The target is a CopG family transcriptional regulator. Its binding site is mostly the face of a β-sheet, where hydrophobic side chains and glycines lie between polar and charged edges. The starting minibinder lays three helices across this face.

Target sequence: MNRKIGIVGIIVAERNKNAPLVNQILSEHAEIILARMGIPQKETDTGFISLFVEGNTDRIGSLTGKLGMIKGVTVKSLLISEKEKK

Starting binder: QSDAEIFINLLKKQLKILKYLRKNYGIEAGGEEEEVIEIEDEEEEEEVEELLKSFKEKGVSLEEFLKLLKEMIKKAEEEAQ

The two are predicted to dock like this:
């Protein structure tokens, strides 16, 4: 069983251009997202998003992978498995 | 520089929200805490409500997310050097 919890950080350059697809991908993965917080930077057209996630490894990987394929989007994550939970 | 600092500040805001939840919803970590934790805007209030709902529904450990968030902040600060 490949359940993990963690944090996914997302930096969205060219936010006006990229935000629609980023938001679509987030919506498609809503079941693994426990919480979302974001800060827009209108002066630089950049968005900053932090997600708390919980789900199986394949779903979290789908989220981070799809986001990472977008030019101008940087994805950072820190995850732990259920084996490391105590 | 500016992007890294903004990202770190976002993570620190999220850390503040988790500490607020810990202190204000009966989760014990440190007992009589003196730390002043303020929720300043509508976005933070929405995040508190969302987090509380998710933690109740999923039974997820708030302490584990606090540790992870502190670690991610540390890594982000190191990468910004």

All structures and changes in binding described here come from computation, and none has been measured in the laboratory. Each step makes substitutions in the template, the best design up to that point.

## Step 1: Glu47 and Glu71

With Glu47Ile and Glu71Arg, predicted affinity falls. In the template, these glutamates touch the target's Met37 and Leu78, respectively. The variant cannot be placed reliably, so neither the branched isoleucine nor the charge reversal can be singled out.

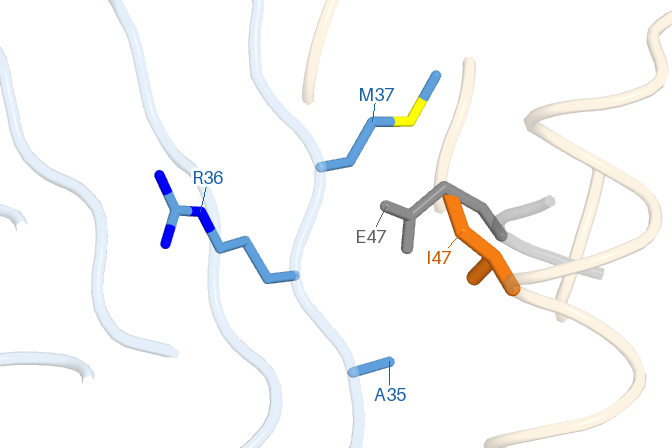
Glu47Ile near target Ala35, Arg36 and Met37, with the old side chain gray, the new one orange and target residues blue. Here and below, any dashes link polar atoms that lie close in one sampled model; the discussion ignores those that don't recur across predictions.

## Step 2: Leu51, Phe65 and Met72

Leu51Ala, Phe65Met and Met72Phe make the design far less likely to bind, by the model. Binder Leu51 and Phe65 both meet target Phe52, while binder Met72 lies against target Ile7 and Leu78. The variant's position is uncertain. Alanine may leave a gap, or the rigid ring at 72 may fit poorly, but the effects cannot be separated.

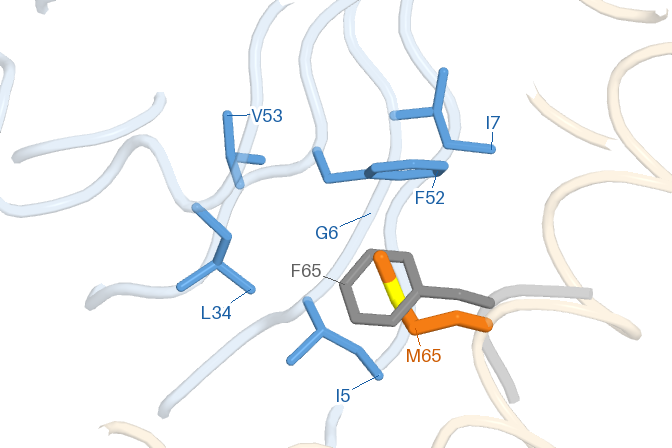
Phe65Met among target Ile5, Gly6, Ile7, Leu34 and Phe52.

## Step 3: Leu68 and Leu69

Predicted affinity drops steeply with Leu68Lys and Leu69Ile. Both leucines touch target Ile7, and binder Leu68 also reaches target Ile5, Leu78 and Ile80. No dependable complex emerges. Burying a lysine's charge among these hydrocarbon side chains is a plausible cost, though the isoleucine may contribute.

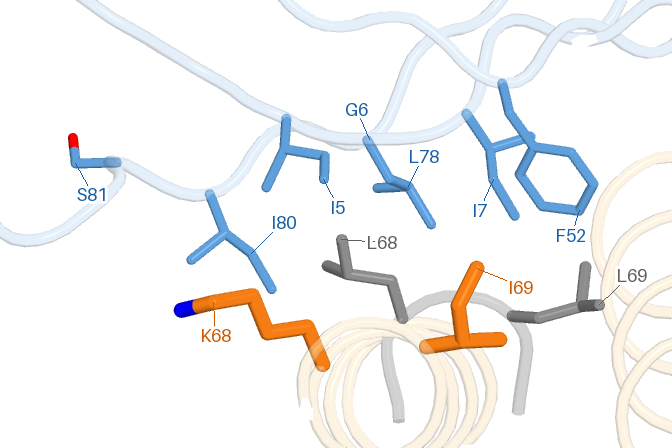
Leu68Lys and Leu69Ile beside target Ile5, Ile7, Phe52, Leu78 and Ile80.

## Step 4: Gln14

Gln14Phe lowers predicted affinity. The glutamine lies against target Met37 and Phe52 and hydrogen-bonds to target Ser50. Phenylalanine cannot make that bond and needs more room, either of which could explain why the variant finds no clear placement.

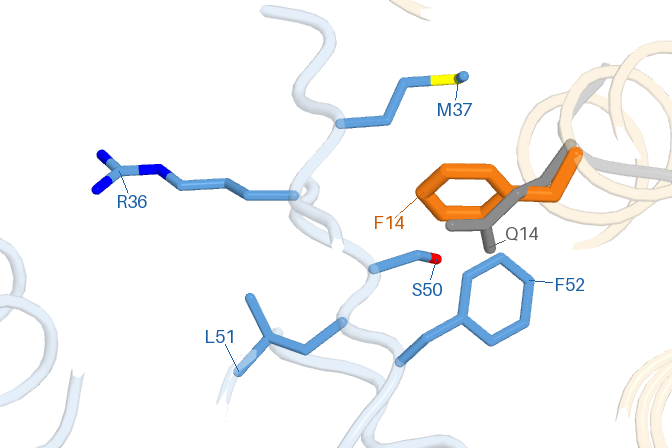
Gln14Phe near target Met37, Ser50 and Phe52.

## Step 5: Ser54 and Phe65

Ser54Thr with Phe65Leu leaves binding much less likely, by the model. Binder Ser54 hydrogen-bonds to the backbone of target Leu34, whose side chain also touches binder Phe65. Threonine keeps a hydroxyl but adds a methyl group that may crowd this close approach. The complex is too uncertain to divide the effect between the substitutions.

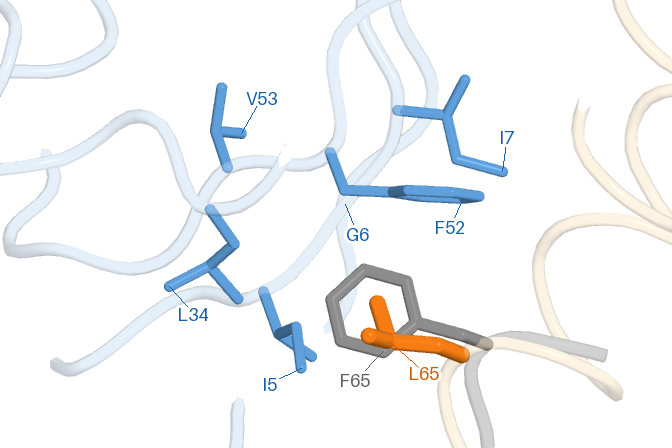
Phe65Leu beside target Ile5, Gly6, Ile7, Leu34 and Phe52.

## Step 6: Gln14, Leu51 and Leu68

Gln14Ala, Leu51Val and Leu68Phe bring a large fall in predicted affinity. Alanine cannot keep the hydrogen bond to target Ser50, valine has less reach toward target Phe52, and phenylalanine may be too bulky between target Ile5 and Ile80. Without a trustworthy structure, these remain possibilities.

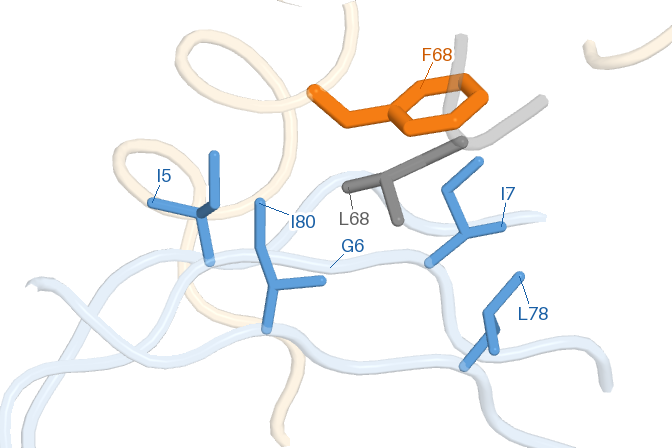
Leu68Phe, laid onto the template's pose, with target Ile5, Ile7, Leu78 and Ile80.

## Step 7: Leu11 and Glu47

After Leu11Lys and Glu47Arg, the model rates binding far less likely. Binder Leu11 only grazes target Ser50, and binder Glu47 rests on target Met37. An arginine at 47 might be repelled by nearby target Arg36, but the variant's geometry is unresolved and the lysine may also matter.

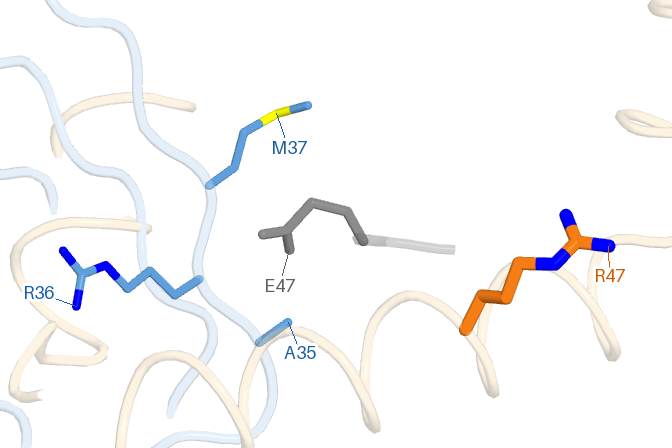
Glu47Arg, superposed on the template's pose, near target Ala35, Arg36 and Met37.

## Step 8: Ile6, Leu10 and Met72

Ile6Leu, Leu10Glu and Met72Ile cut predicted affinity sharply. Binder Ile6 touches target Gln41 and Phe48, and binder Met72 covers target Leu78. Binder Leu10 nestles among target Met37, Ile39, Phe48 and Ser50, where a carboxylate would be costly to strip of water. That is a likely cause, although no reliable structure confirms it.

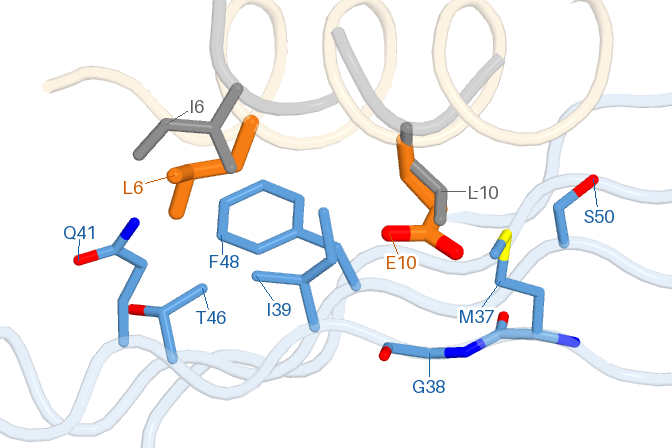
Leu10Glu and Ile6Leu, laid onto the template's pose, with target Met37, Ile39, Gln41 and Phe48.

## Step 9: Leu10, Ser54 and Glu64

Predicted affinity falls with Leu10His, Ser54Gln and Glu64Trp. Histidine brings a polar ring to the hydrophobic patch around target Ile39, glutamine lengthens the side chain facing target Leu34, and tryptophan adds bulk by target Ile5. The model settles on no arrangement, leaving each one's share unknown.

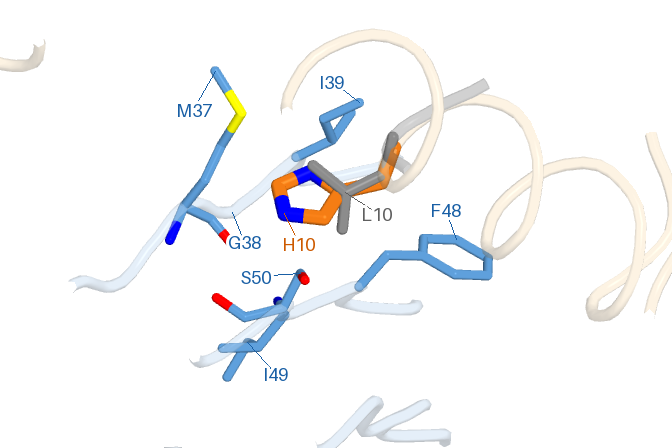
Leu10His, superposed on the template's pose, among target Met37, Ile39, Phe48 and Ser50.

## Step 10: Glu47 and Leu51

With Glu47Met and Leu51Ile, predicted affinity rises, and the variant becomes the template. Binder Met47 keeps the contact with target Met37 and adds target Arg36. Binder Ile51 touches target Ala35 and Phe52 as leucine did, and binder Phe65 now reaches target Ile7. A flexible, uncharged chain at 47 plausibly suits its methionine neighbor, but neither substitution is tested alone.

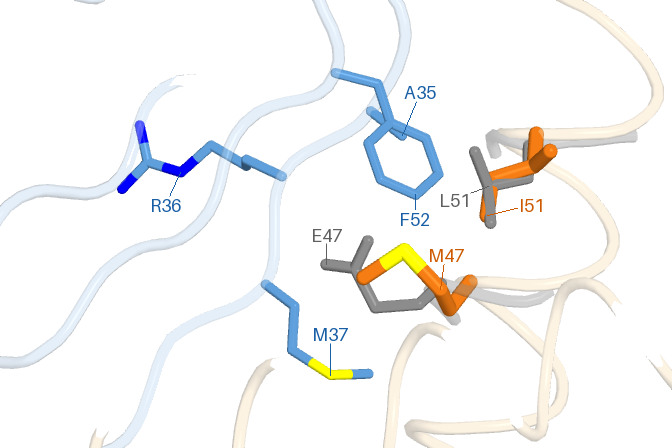
Glu47Met and Leu51Ile against target Ala35, Arg36, Met37 and Phe52.

## Step 11: Asp3 and Leu11

Asp3Tyr and Leu11Gln make binding less likely, by the model. The tyrosine retains aspartate's contact with target Phe48, reaches target Ile11 and hydrogen-bonds to target Thr46. The glutamine hydrogen-bonds to target Ser50, which leucine hardly met. These added contacts do not explain the decline, and the template is kept.

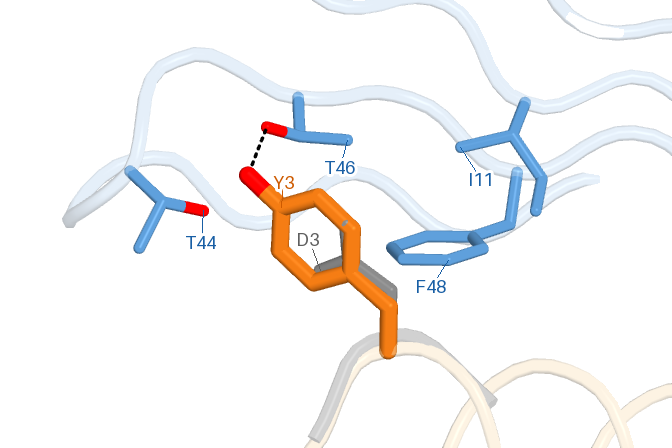
Asp3Tyr near target Ile11, Thr44, Thr46 and Phe48.

## Step 12: Phe7, Leu18 and Lys58

Phe7Tyr, Leu18Glu and Lys58Tyr send predicted affinity far down, with no credible docking. Tyrosine at 7 adds a hydroxyl near target Gly9 and Lys76, and glutamate at 18 puts a charge where leucine met target Phe52. Replacing binder Lys58 removes a salt bridge to target Glu54 and the amine available to bond with the backbone of target Glu31. Any of these could be responsible.

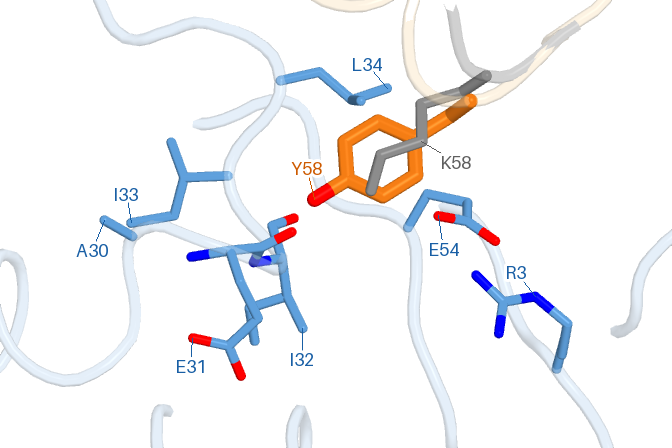
Lys58Tyr, laid onto the template's pose, near target Arg3, Glu31, Leu34 and Glu54.

## Step 13: Leu10 and Ser54

By the model, Leu10Ser with Ser54Leu is much less likely to bind. Serine is too small to fill leucine's place between target Met37 and Phe48, while leucine at 54 has no hydroxyl for the backbone of target Leu34. The variant's placement is doubtful, but each position seems to receive the chemistry that suits the other.

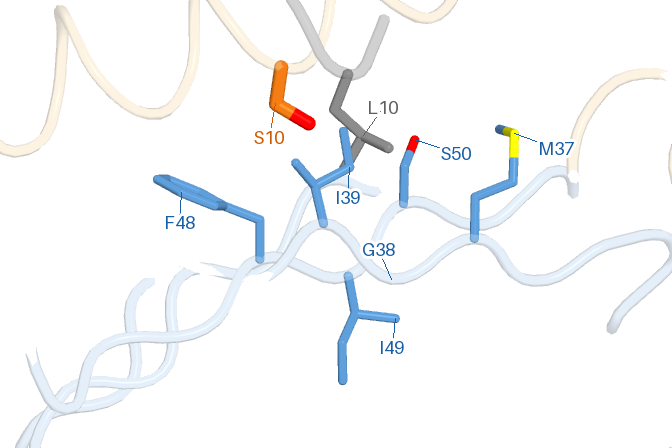
Leu10Ser among target Met37, Ile39, Phe48 and Ser50.

## Step 14: Phe65

Phe65Met on its own raises predicted affinity and is carried forward. Methionine keeps the ring's contacts with target Gly6, Ile7 and Phe52 but leaves target Ile5 and Leu34. Binder Val60 now meets target Ile5 as binder Glu64 lets go, and binder Gly59 gains a backbone hydrogen bond to target Arg3. The slimmer side chain may let this loop settle closer. The loss in step 2 therefore probably came from the accompanying substitutions or their combination with this one.

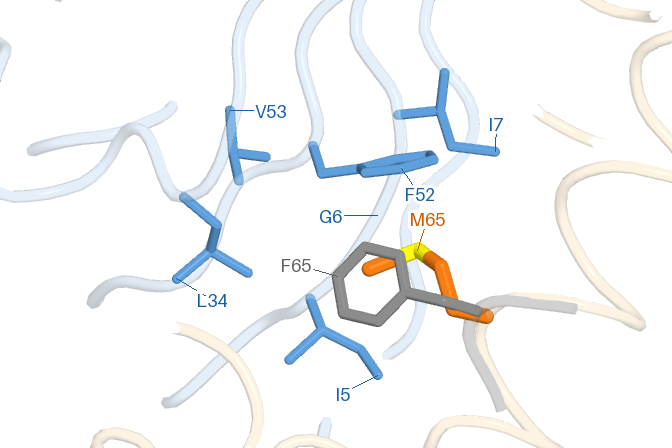
Phe65Met with target Ile5, Gly6, Ile7, Leu34 and Phe52.

## Step 15: Phe7 and Lys58

Phe7Leu and Lys58Arg leave predicted affinity about level, so the template stays. The leucine keeps target Lys76 but trades target Gly9 and Phe48 for Ile11. The arginine preserves lysine's contacts with target Arg3 and Leu34, adding a salt bridge to target Glu54 and hydrogen bonds to the backbone of target Glu31 and Glu54. The richer polar network brings no net gain in this pairing.

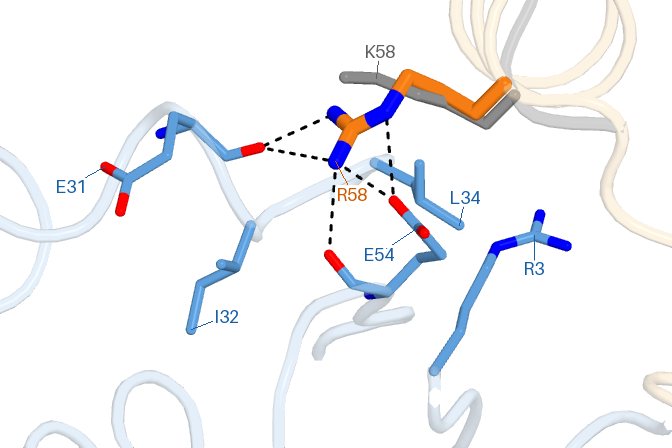
Lys58Arg near target Arg3, Glu31, Leu34 and Glu54.

## Step 16: Ala29, Glu64 and Leu68

Ala29Pro, Glu64Asp and Leu68Val make binding more likely, by the model, and all enter the template. Binder position 29 lies in a loop and has no lasting target contact before or after. Binder Asp64 keeps target Ile80 and now touches target Glu82, whose like charge remains close. Binder Val68 exchanges target Ile5 for Ile7 while holding Leu78 and Ile80, and binder Met47 gains target Phe52. Shorter side chains may seat the third helix better, or proline may stiffen the loop, but no substitution is isolated.

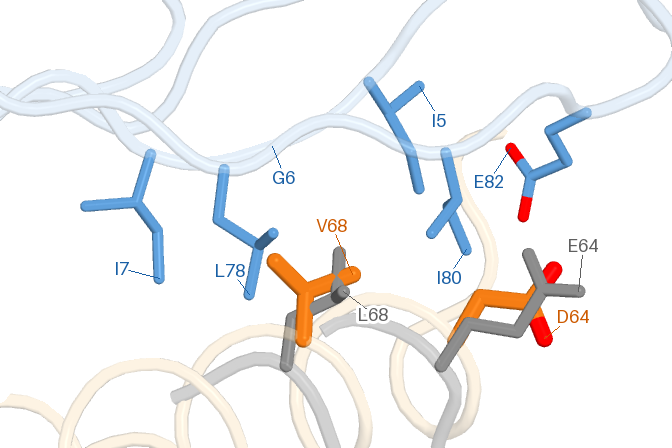
Leu68Val and Glu64Asp beside target Ile5, Ile7, Leu78, Ile80 and Glu82.

## Step 17: Phe7 and Leu21

Predicted affinity holds roughly steady with Phe7Leu and Leu21Val, and neither is kept. Leucine at 7 again turns to target Ile11, this time leaving target Gly9 and Lys76. Binder position 21 makes no persistent target contact in either form. Together with step 15, this suggests that position 7 does not require an aromatic ring.

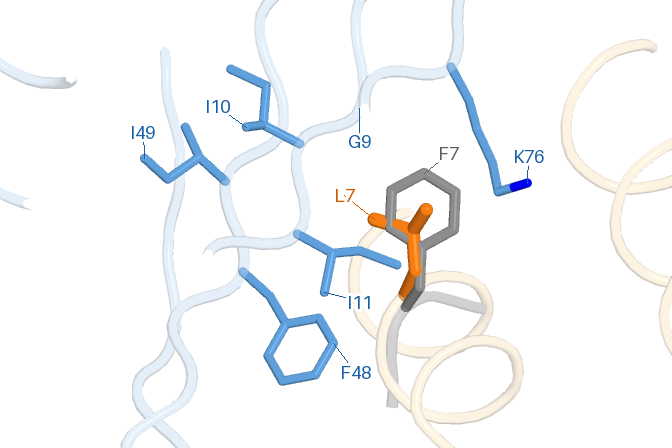
Phe7Leu near target Gly9, Ile11, Phe48 and Lys76.

## Step 18: Ser54

Ser54Met causes a steep fall in predicted affinity. Methionine touches target Leu34 and Phe52 but forfeits serine's hydrogen bond to the Leu34 backbone. Binder Phe55 loses both of those target residues, and binder Met47 loses target Phe52. The larger side chain appears to displace its neighbors, consistent with the losses that accompanied threonine, glutamine and leucine here.

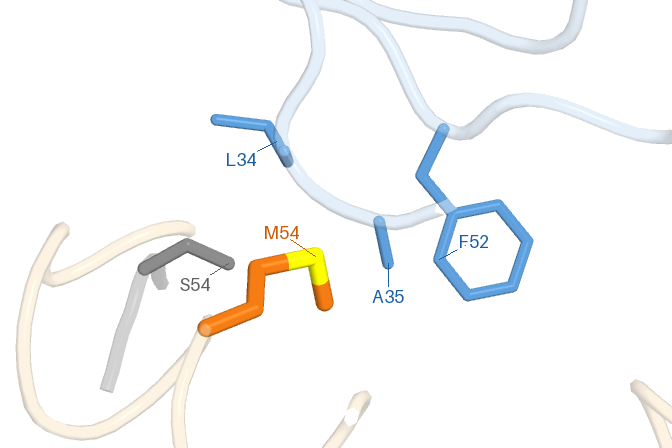
Ser54Met against target Leu34, Ala35 and Phe52.

## The resulting design

The best design is the template from step 16, carrying Ala29Pro, Glu47Met, Leu51Ile, Glu64Asp, Phe65Met and Leu68Val. Its predicted affinity is far above that of the starting binder, and its interface is modelled with confidence.

Final binder: QSDAEIFINLLKKQLKILKYLRKNYGIEPGGEEEEVIEIEDEEEEEMVEEILKSFKEKGVSLEDMLKVLKEMIKKAEEEAQ

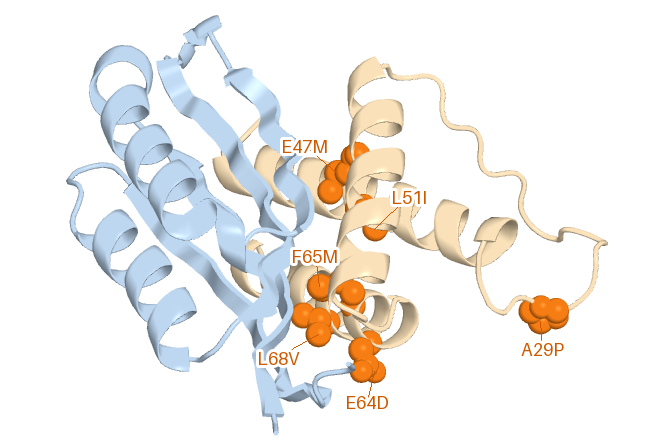
The final complex, with the target pale blue, the binder pale orange and side chains that differ from the start as orange spheres.

## What the target asks of a binder

The predictions favor closely fitted hydrophobic side chains across the sheet. Binder Leu10 fills the patch around target Met37, Ile39 and Phe48. Binder Met47, Ile51, Phe55, Met65 and Leu69 gather around target Phe52, while binder Val68 and Met72 cover target Ile7 and Leu78. Methionine is preferred to phenylalanine at 65, and either phenylalanine or leucine serves at 7.

The favored polar groups have definite partners: binder Ser54 with the backbone of target Leu34, and binder Gln14 with target Ser50. Lysine or arginine appears acceptable at binder position 58, near target Glu54.

The predictions argue most directly against a long hydrophobic side chain at binder position 54 and phenylalanine at 14. Less certainly, because other substitutions came with them, they disfavor polar residues at 10, a charge at 18, lysine or a bulky ring at 68, and shrinking 51. Extra contacts and hydrogen bonds do not by themselves raise predicted affinity on this target.